Designing a minibinder against the Agarivorans ferric uptake regulation protein

The target is the ferric uptake regulation protein from Agarivorans.

Target sequence: MSTANYIQRVSDYCNQNKLKFTPNRAAVLAILHQHQQALSAYDILAKLQQQQQNTKPPTVYRALDFLLQYHFIQHIESSSRYIIGHQHAPFTPQPLLICTDCKSVTQISLSESLKIELDQFAGQQGFRLHSQSYEFQGLCSGCQQGQVS

Starting binder sequence: SEEEEEEEEEEELYDPLYQLVNELMQNPSDEAIELVKVAIKIVKNNGDDEDSEYFVRYLKDTLQELKRKVKEAQ

This is the structural model for those sequences.
């Protein structure tokens, strides 16, 4: 899906839900969609400054906080970076596979039965999982091929 | 043309720190890491508004990126 079509989809969703989808919020989302890679707030600010000369950190973080709140993007806690979220409504956090060697990030979907089993397992330990986004660390196929033991 | 008012000094504090961080990110080193940590402390001690909180958040996120760049350069 093109970035322009994706931004229009999010704009339509925001209008239907009475949410303000400002130009700055759209610009941040477009940068993350175009790159298809996890970016830090530093990277996002630098790219915005190439397009909008007077952008400062508060502008970036206000946009990021909005996009996070409505699940258009996800925050990767282990690297303090941001990625595009699920690109269709309902906008929900996606579990992530993170390669510990090359730091690549893959979004995955869990079946509803697996989600229920995870919640039940945690509940059996007296633990309530915070909703919706899991970070699973491991090795991608490329980095597994580099490990010969 | 004449600057140096106390209010301008506070605004210039954020602008020079931002410019310094950008230079440090282009020249990563252990000293650069320590300078960013000092910048975080300065902003925390001198700012109590929403914008200062966002600058602290930006500096902390940037610090993590700087640490990664230093590790890769070694």
């Amino acid at each position: 899906m093109s970035t322009a079509n994706y931004i229009q989809r999010v704009s339509d969703y925001c209008n239907q839900n009475k949410l303000k989808f400002t130009p700055n919020r759209a610009a941040v989302l477009a940068i993350l969609h175009q790159h298809q890679q996890a970016l830090s707030a530093y990277d996002i600010l630098a790219k915005l400054q190439q397009q909008q000369q007077n952008t400062k950190p508060p502008t970036v973080y206000r946009a990021l906080d909005f996009l996070l709140q409505y699940h258009f993007i996800q925050h990767i806690e282990s690297s303090s970076r941001y990625i595009i979220g699920h690109q269709h409504a309902p906008f929900t956090p996606q579990p992530l596979l993170i390669c510990t060697d090359c730091k690549s990030v893959t979004q995955i979907s869990l079946s509803e039965s697996l989600k229920i089993e995870l919640d039940q397992f945690a509940g059996q330990q007296g633990f309530r999982l915070h909703s919706q986004s899991y970070e699973f660390q491991g090795l991608c196929s490329g980095c597994q091929q580099g490990q010969v033991s | 043309s004449e600057e140096e008012e106390e209010e301008e000094e506070e605004e210039e504090l954020y602008d020079p720190l931002y410019q310094l961080v950008n230079e440090l990110m282009q020249n990563p080193s252990d000293e650069a890491i320590e300078l960013v940590k000092v910048a975080i402390k300065i902003v925390k001690n001198n700012g109590d508004d929403e914008d200062s909180e966002y600058f602290v958040r930006y500096l902390k996120d940037t610090l993590q990126e700087l640490k990664r760049k230093v590790k890769e350069a070694q």

All structures and binding changes described here are computational predictions, not experimental observations.

Round 1 makes the substitution D61E, with which the binder likely ranks above the starting design. In binder helix 3, D61 hydrogen bonds only to target Y61. Glutamate keeps that bond, adds one to Y82 and packs against Y61, S80 and Y82, so its extra methylene probably brings the carboxylate within reach of both hydroxyls. Binder Y58 and T62 also gain packing, while R57 loses a backbone hydrogen bond. This variant becomes the template, the best design so far, on which further substitutions are made.

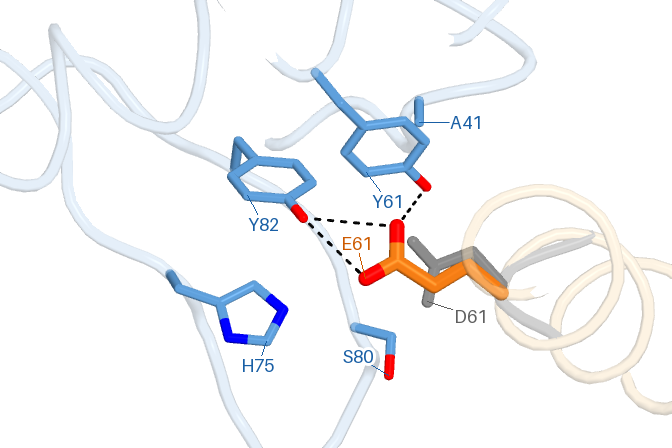
D61E near target Y61, S80 and Y82, with the old side chain in gray, the new one in orange and target residues in blue. Throughout, dashed lines are the polar contacts of just the one model drawn; a bond that most other predictions lack is treated as absent in the text.

In round 2, Y18T/N46H appears beneficial to predicted binding. Y18, in binder helix 1, packs against target L45 and Q49 and hydrogen bonds to Q49, whereas the smaller threonine only grazes them. Position 46, in helix 2, has no lasting target contact before or after. Binder Y54 gains a hydrogen bond to target D65, but neither substitution can be credited alone. Both enter the template.

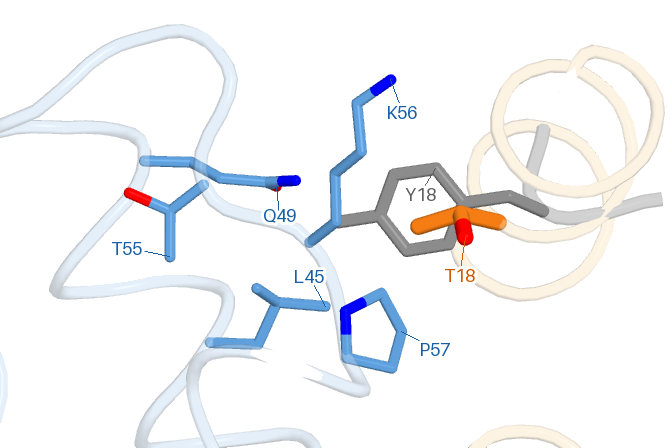
Y18T beside target L45, Q49 and P57.

Round 3 tests Q26Y/E61Y, which is predicted to perform far worse against the target than the template. The model cannot place this binder reliably. Binder Q26 only brushes target Y42, so the likelier cause is trading the well-connected E61 carboxylate for a bulky ring, although the two effects are not separated.

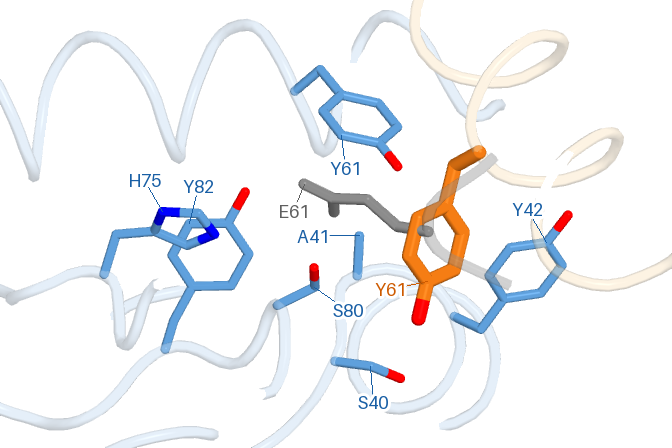
E61Y near target Y61, H75, S80 and Y82.

Round 4 gives the M25S/E61K variant, which seems in the model to bind much less strongly than the template. No dependable pose emerges. Serine is probably too small to replace the packing of binder M25 on target Y42, and lysine cannot accept hydrogen bonds from the target's tyrosines as E61 does. Either could be responsible.

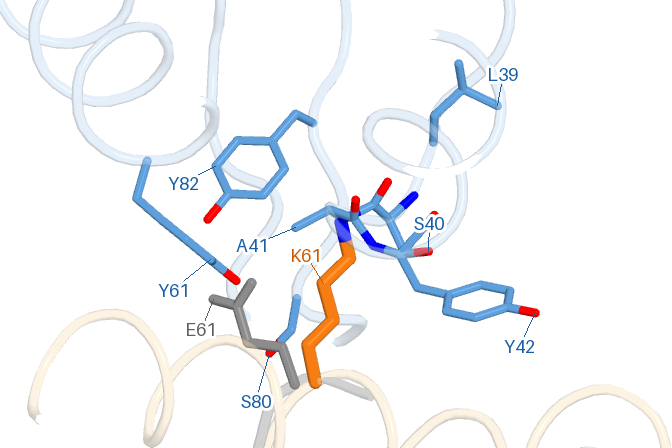
E61K laid onto the earlier design's pose, near target Y61, S80 and Y82.

With E3Y/F55D in round 5, predicted affinity is maintained. Binder position 3 stays out of the interface. F55 rests on target P57, while aspartate only skims P57 and P58. Elsewhere, binder T18 gains contacts with L45 and Q49, but the D15 salt bridge to target K56 and the Y54 hydrogen bond to target D65 are among the losses. The ring at 55 seems dispensable in this pairing, and the template is unchanged.

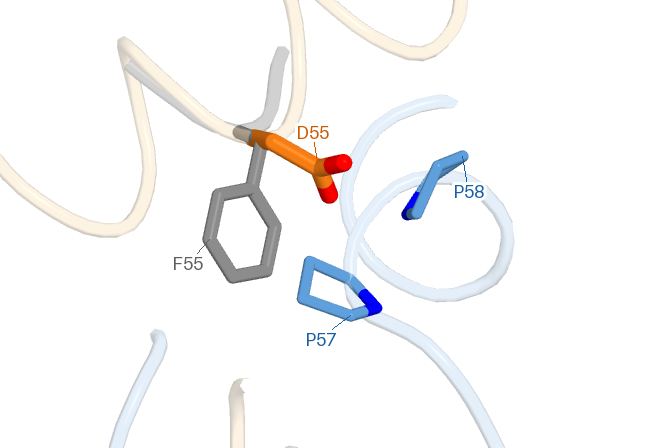
F55D beside target P57 and P58.

Round 6 introduces E10D/M25Y, and the binder likely ranks far below the template. Binder position 10 goes from no stable contact to a faint approach to target K56, P58 and R62. Tyrosine at 25 still packs on target Y42, and binder N22 gains a hydrogen bond to that residue, but T62 loses its packing there. A rigid ring may fit less well than flexible methionine, though the contacts hardly explain so large a drop.

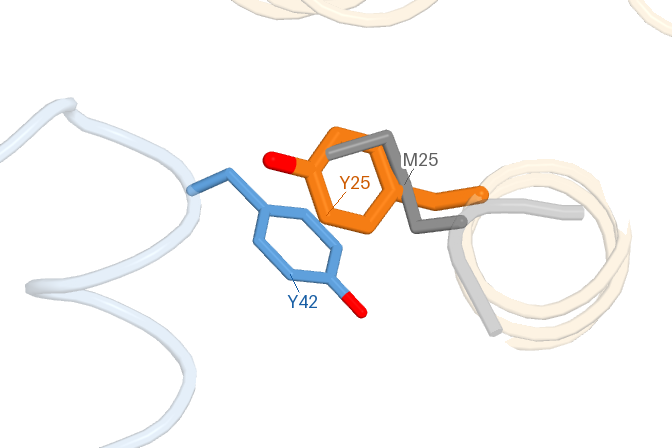
M25Y beside target Y42.

In round 7, E6D/R57E appears highly detrimental to modelled binding. The complex has no trustworthy pose. Binder E6 makes no regular target contact, whereas R57 lies against target Y61, forms a salt bridge with D65 and hydrogen bonds to Y82. The charge reversal is the more plausible cause, since it would leave two carboxylates facing each other.

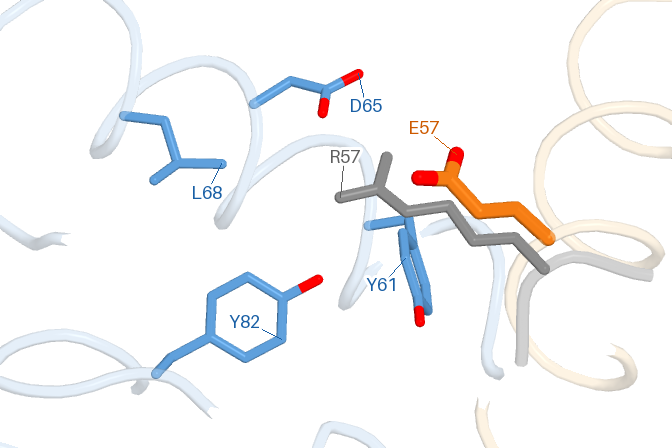
R57E near target Y61, D65 and Y82.

Round 8 makes E65A alone, and against the target this variant is expected to perform far worse than the template. Binder E65 packs on target S40 and forms a salt bridge with R81. Alanine reaches neither, and binder T62 also loses contact with target Y42. A methyl group may be too small to support this end of the interface.

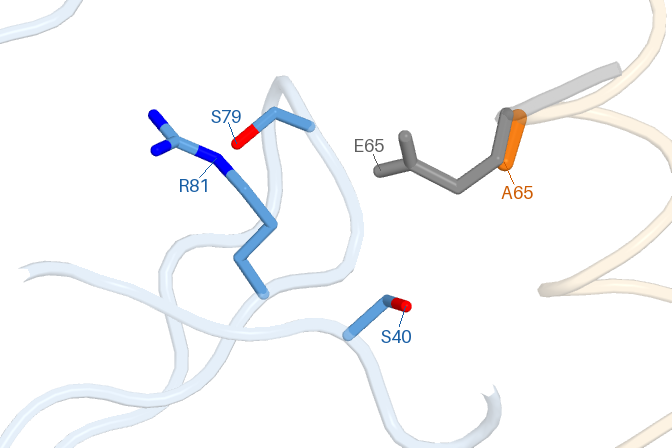
E65A near target S40 and R81.

In round 9, the Y58K variant is predicted to bind much less strongly than the template. Binder Y58 sits among target A41, Y42, L45, P57 and Y61, a largely nonpolar patch well suited to an aromatic ring. Lysine holds no consistent contact, and the binder adopts a different pose, suggesting that the tyrosine anchors the interface.

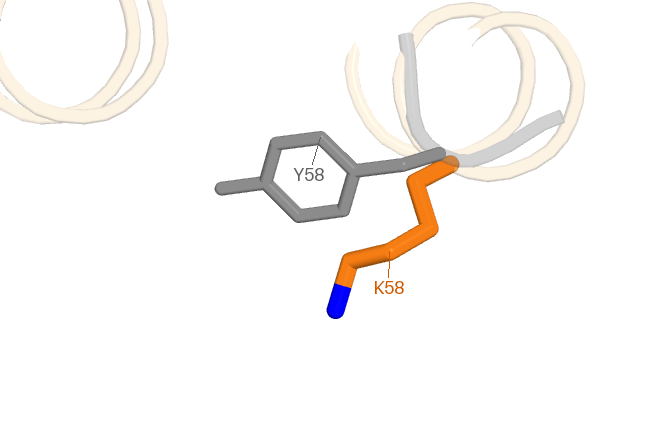
Y58K with the old binder laid onto the new pose, where no target residue is close enough to be drawn.

Round 10 tests E61Q, and computed affinity decreases sharply. The model no longer settles on a convincing pose. Glutamine has nearly the shape of glutamate but is neutral, so length alone seems insufficient. The hydrogen bonds to target Y61 and Y82 probably depend on a charged carboxylate, which is a stronger acceptor than an amide.

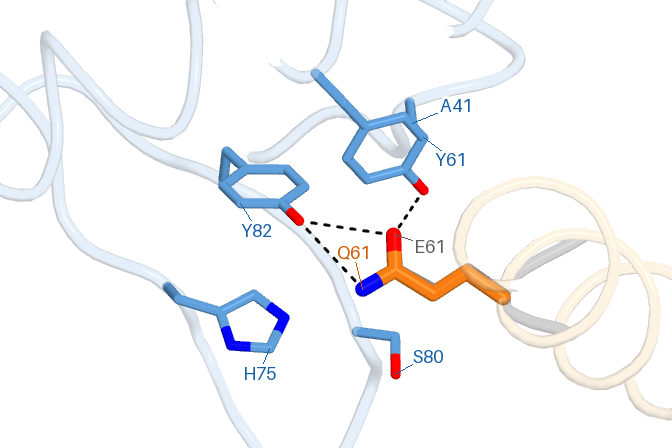
E61Q near target Y61, H75 and Y82.

With E6I/E65V in round 11, the binder likely ranks above the template. Binder position 6 remains off the interface. Valine at 65 gives up the salt bridge to target R81 and makes only light contact with S40, so the contacts do not explain the gain. Alanine lost that bridge too and fared much worse, so valine's extra bulk may matter, or E6I may compensate. The bridge is evidently not indispensable, and both substitutions are carried forward.

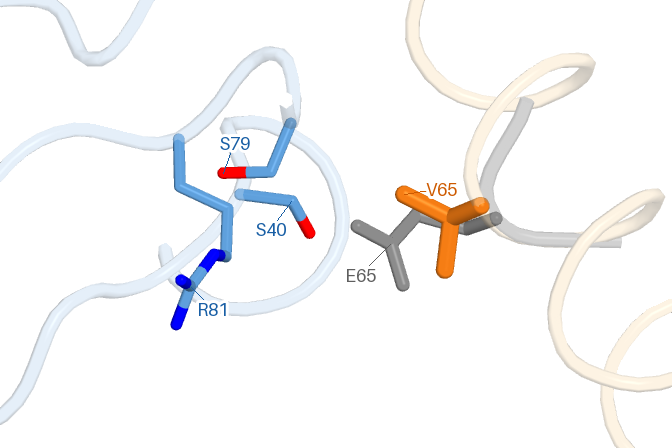
E65V near target S40 and R81.

In round 12, E61W appears severely detrimental to predicted binding. In the current template, binder E61 hydrogen bonds to target H75 as well as Y61 and Y82. Tryptophan leaves the pose uncertain, presumably because its large ring cannot stand in for a carboxylate among these polar groups.

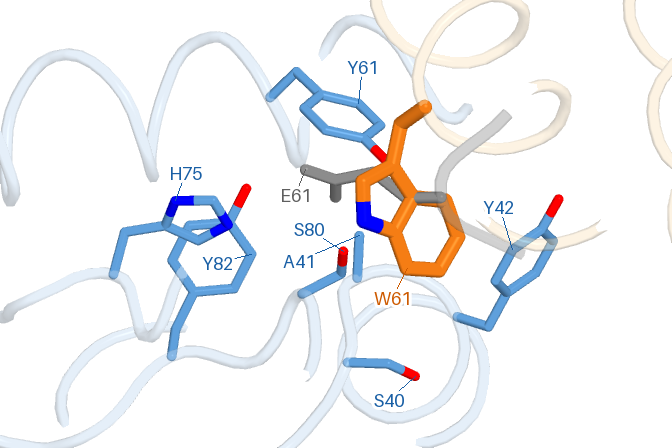
E61W near target Y61, H75 and Y82.

Round 13 gives the Q64N variant, which is predicted to perform on par with the template. Binder Q64 has only marginal contact with target S80. The shorter asparagine hydrogen bonds to S80, while binder R57 loses its bond to Y82, and the two changes may cancel. The template keeps Q64.

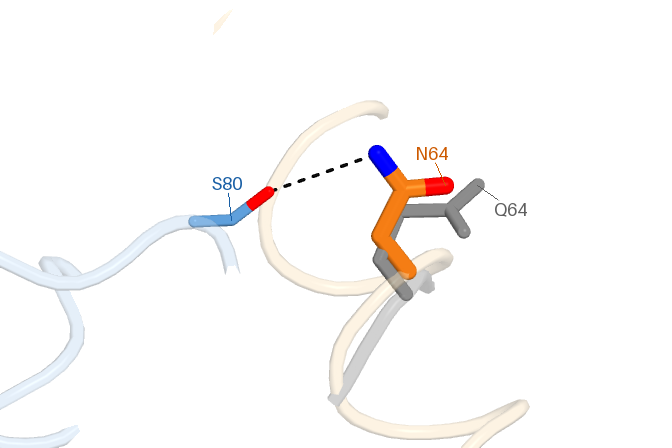
Q64N beside target S80.

In round 14, the M25I variant seems in the model to bind far less strongly than the template. Both side chains pack on target Y42, so the contacts give no clear reason. Together with the serine and tyrosine variants, this suggests that methionine's long, unbranched shape matters more than hydrophobicity alone.

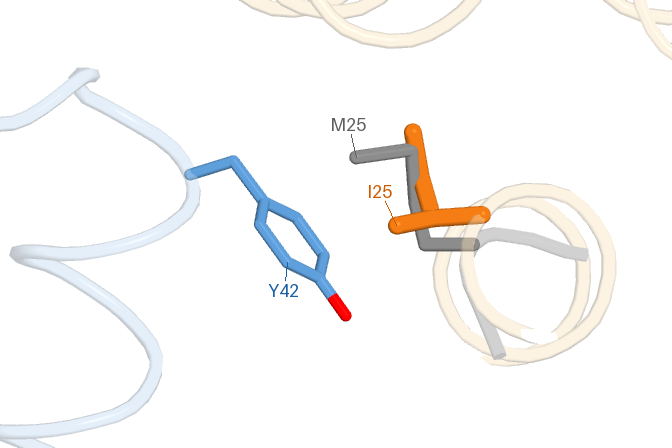
M25I beside target Y42.

Round 15 combines D15E/Y58L, and predicted affinity decreases steeply. No reliable pose is found. Glutamate keeps the charge that binder D15 offers target K56, but changes its reach. Leucine is nonpolar, yet probably too small to cover the patch that Y58 fills. The lysine result at 58 points toward loss of the ring, though D15E may contribute.

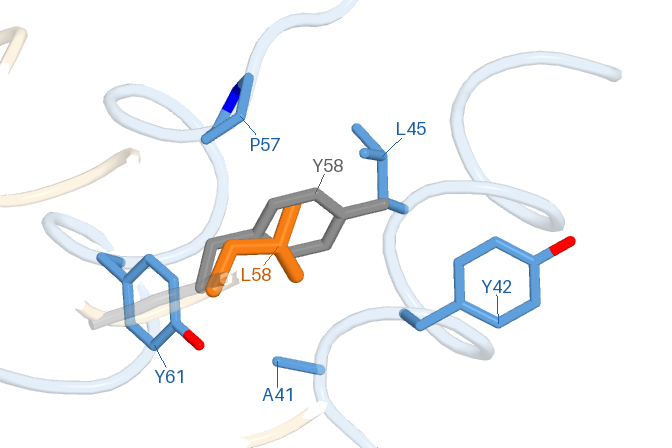
Y58L among target A41, Y42, L45, P57 and Y61.

With Q64V in round 16, the binder likely ranks above the template. Valine packs against target S80, which glutamine only brushed, although binder R68 loses a hydrogen bond to the backbone of target S79. Since asparagine's hydrogen bond brought no net gain, compact nonpolar packing seems the better use of this position. Q64V joins the template.

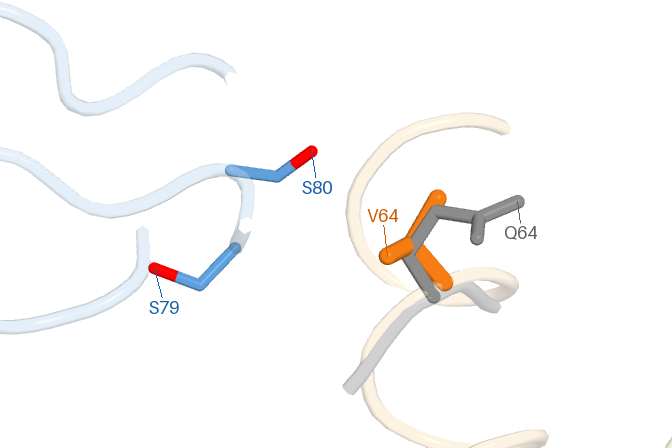
Q64V near target S79 and S80.

In round 17, R68E appears beneficial to computed binding. Binder R68 lies against target K103 and close to R81, both positively charged like itself. Glutamate forms a salt bridge with R81, plausibly turning repulsion into attraction and giving R81 the acidic partner it has lacked since E65V. The substitution is kept.

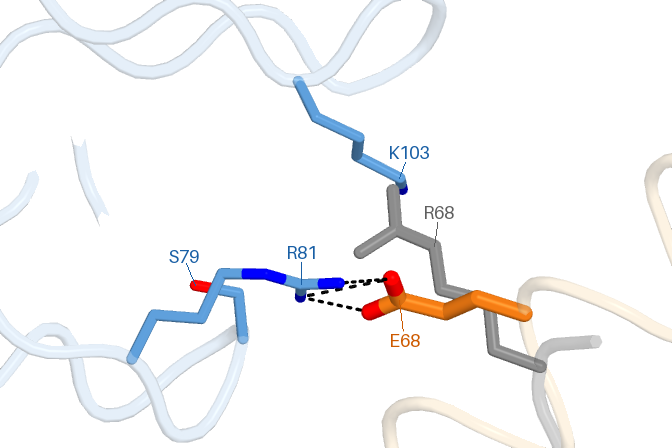
R68E near target R81 and K103.

The best design overall carries E6I/Y18T/N46H/D61E/Q64V/E65V/R68E. It is predicted to bind far better than the starting design, with a confidently modelled interface.

Final binder sequence: SEEEEIEEEEEELYDPLTQLVNELMQNPSDEAIELVKVAIKIVKNHGDDEDSEYFVRYLKETLVVLKEKVKEAQ

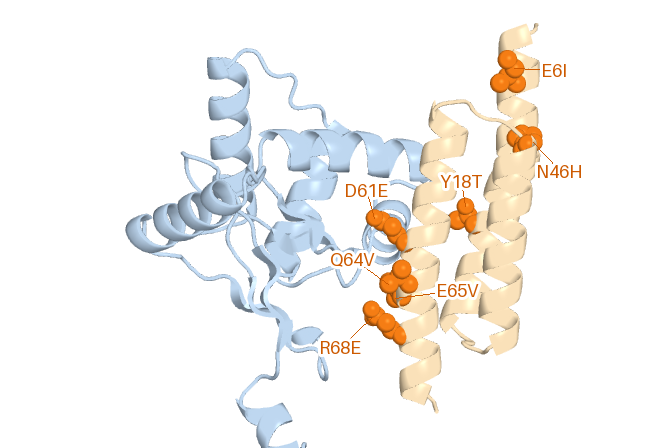
The final complex, with the target in pale blue, the binder in pale orange and side chains that differ from the start as orange spheres.

The predictions favor an interface carried mainly by binder helix 3. It needs an aromatic ring at 58 for the patch around target Y42, L45, P57 and Y61, and glutamate at 61 for target Y61, H75 and Y82. Opposite charges line the edges, with binder R57 facing target D65, E68 facing R81, D51 facing R62 and D15 facing K56, though the last two are not tested alone. Methionine at 25 is preferred against target Y42, and valine at 64 against S80. The large rings at binder positions 18 and 55 appear optional.

The predictions argue against shortening or neutralizing E61, or replacing it with a basic or aromatic residue. They also disfavor losing the Y58 ring, exchanging M25, shrinking position 65 to alanine, and placing like charges opposite target D65 or R81.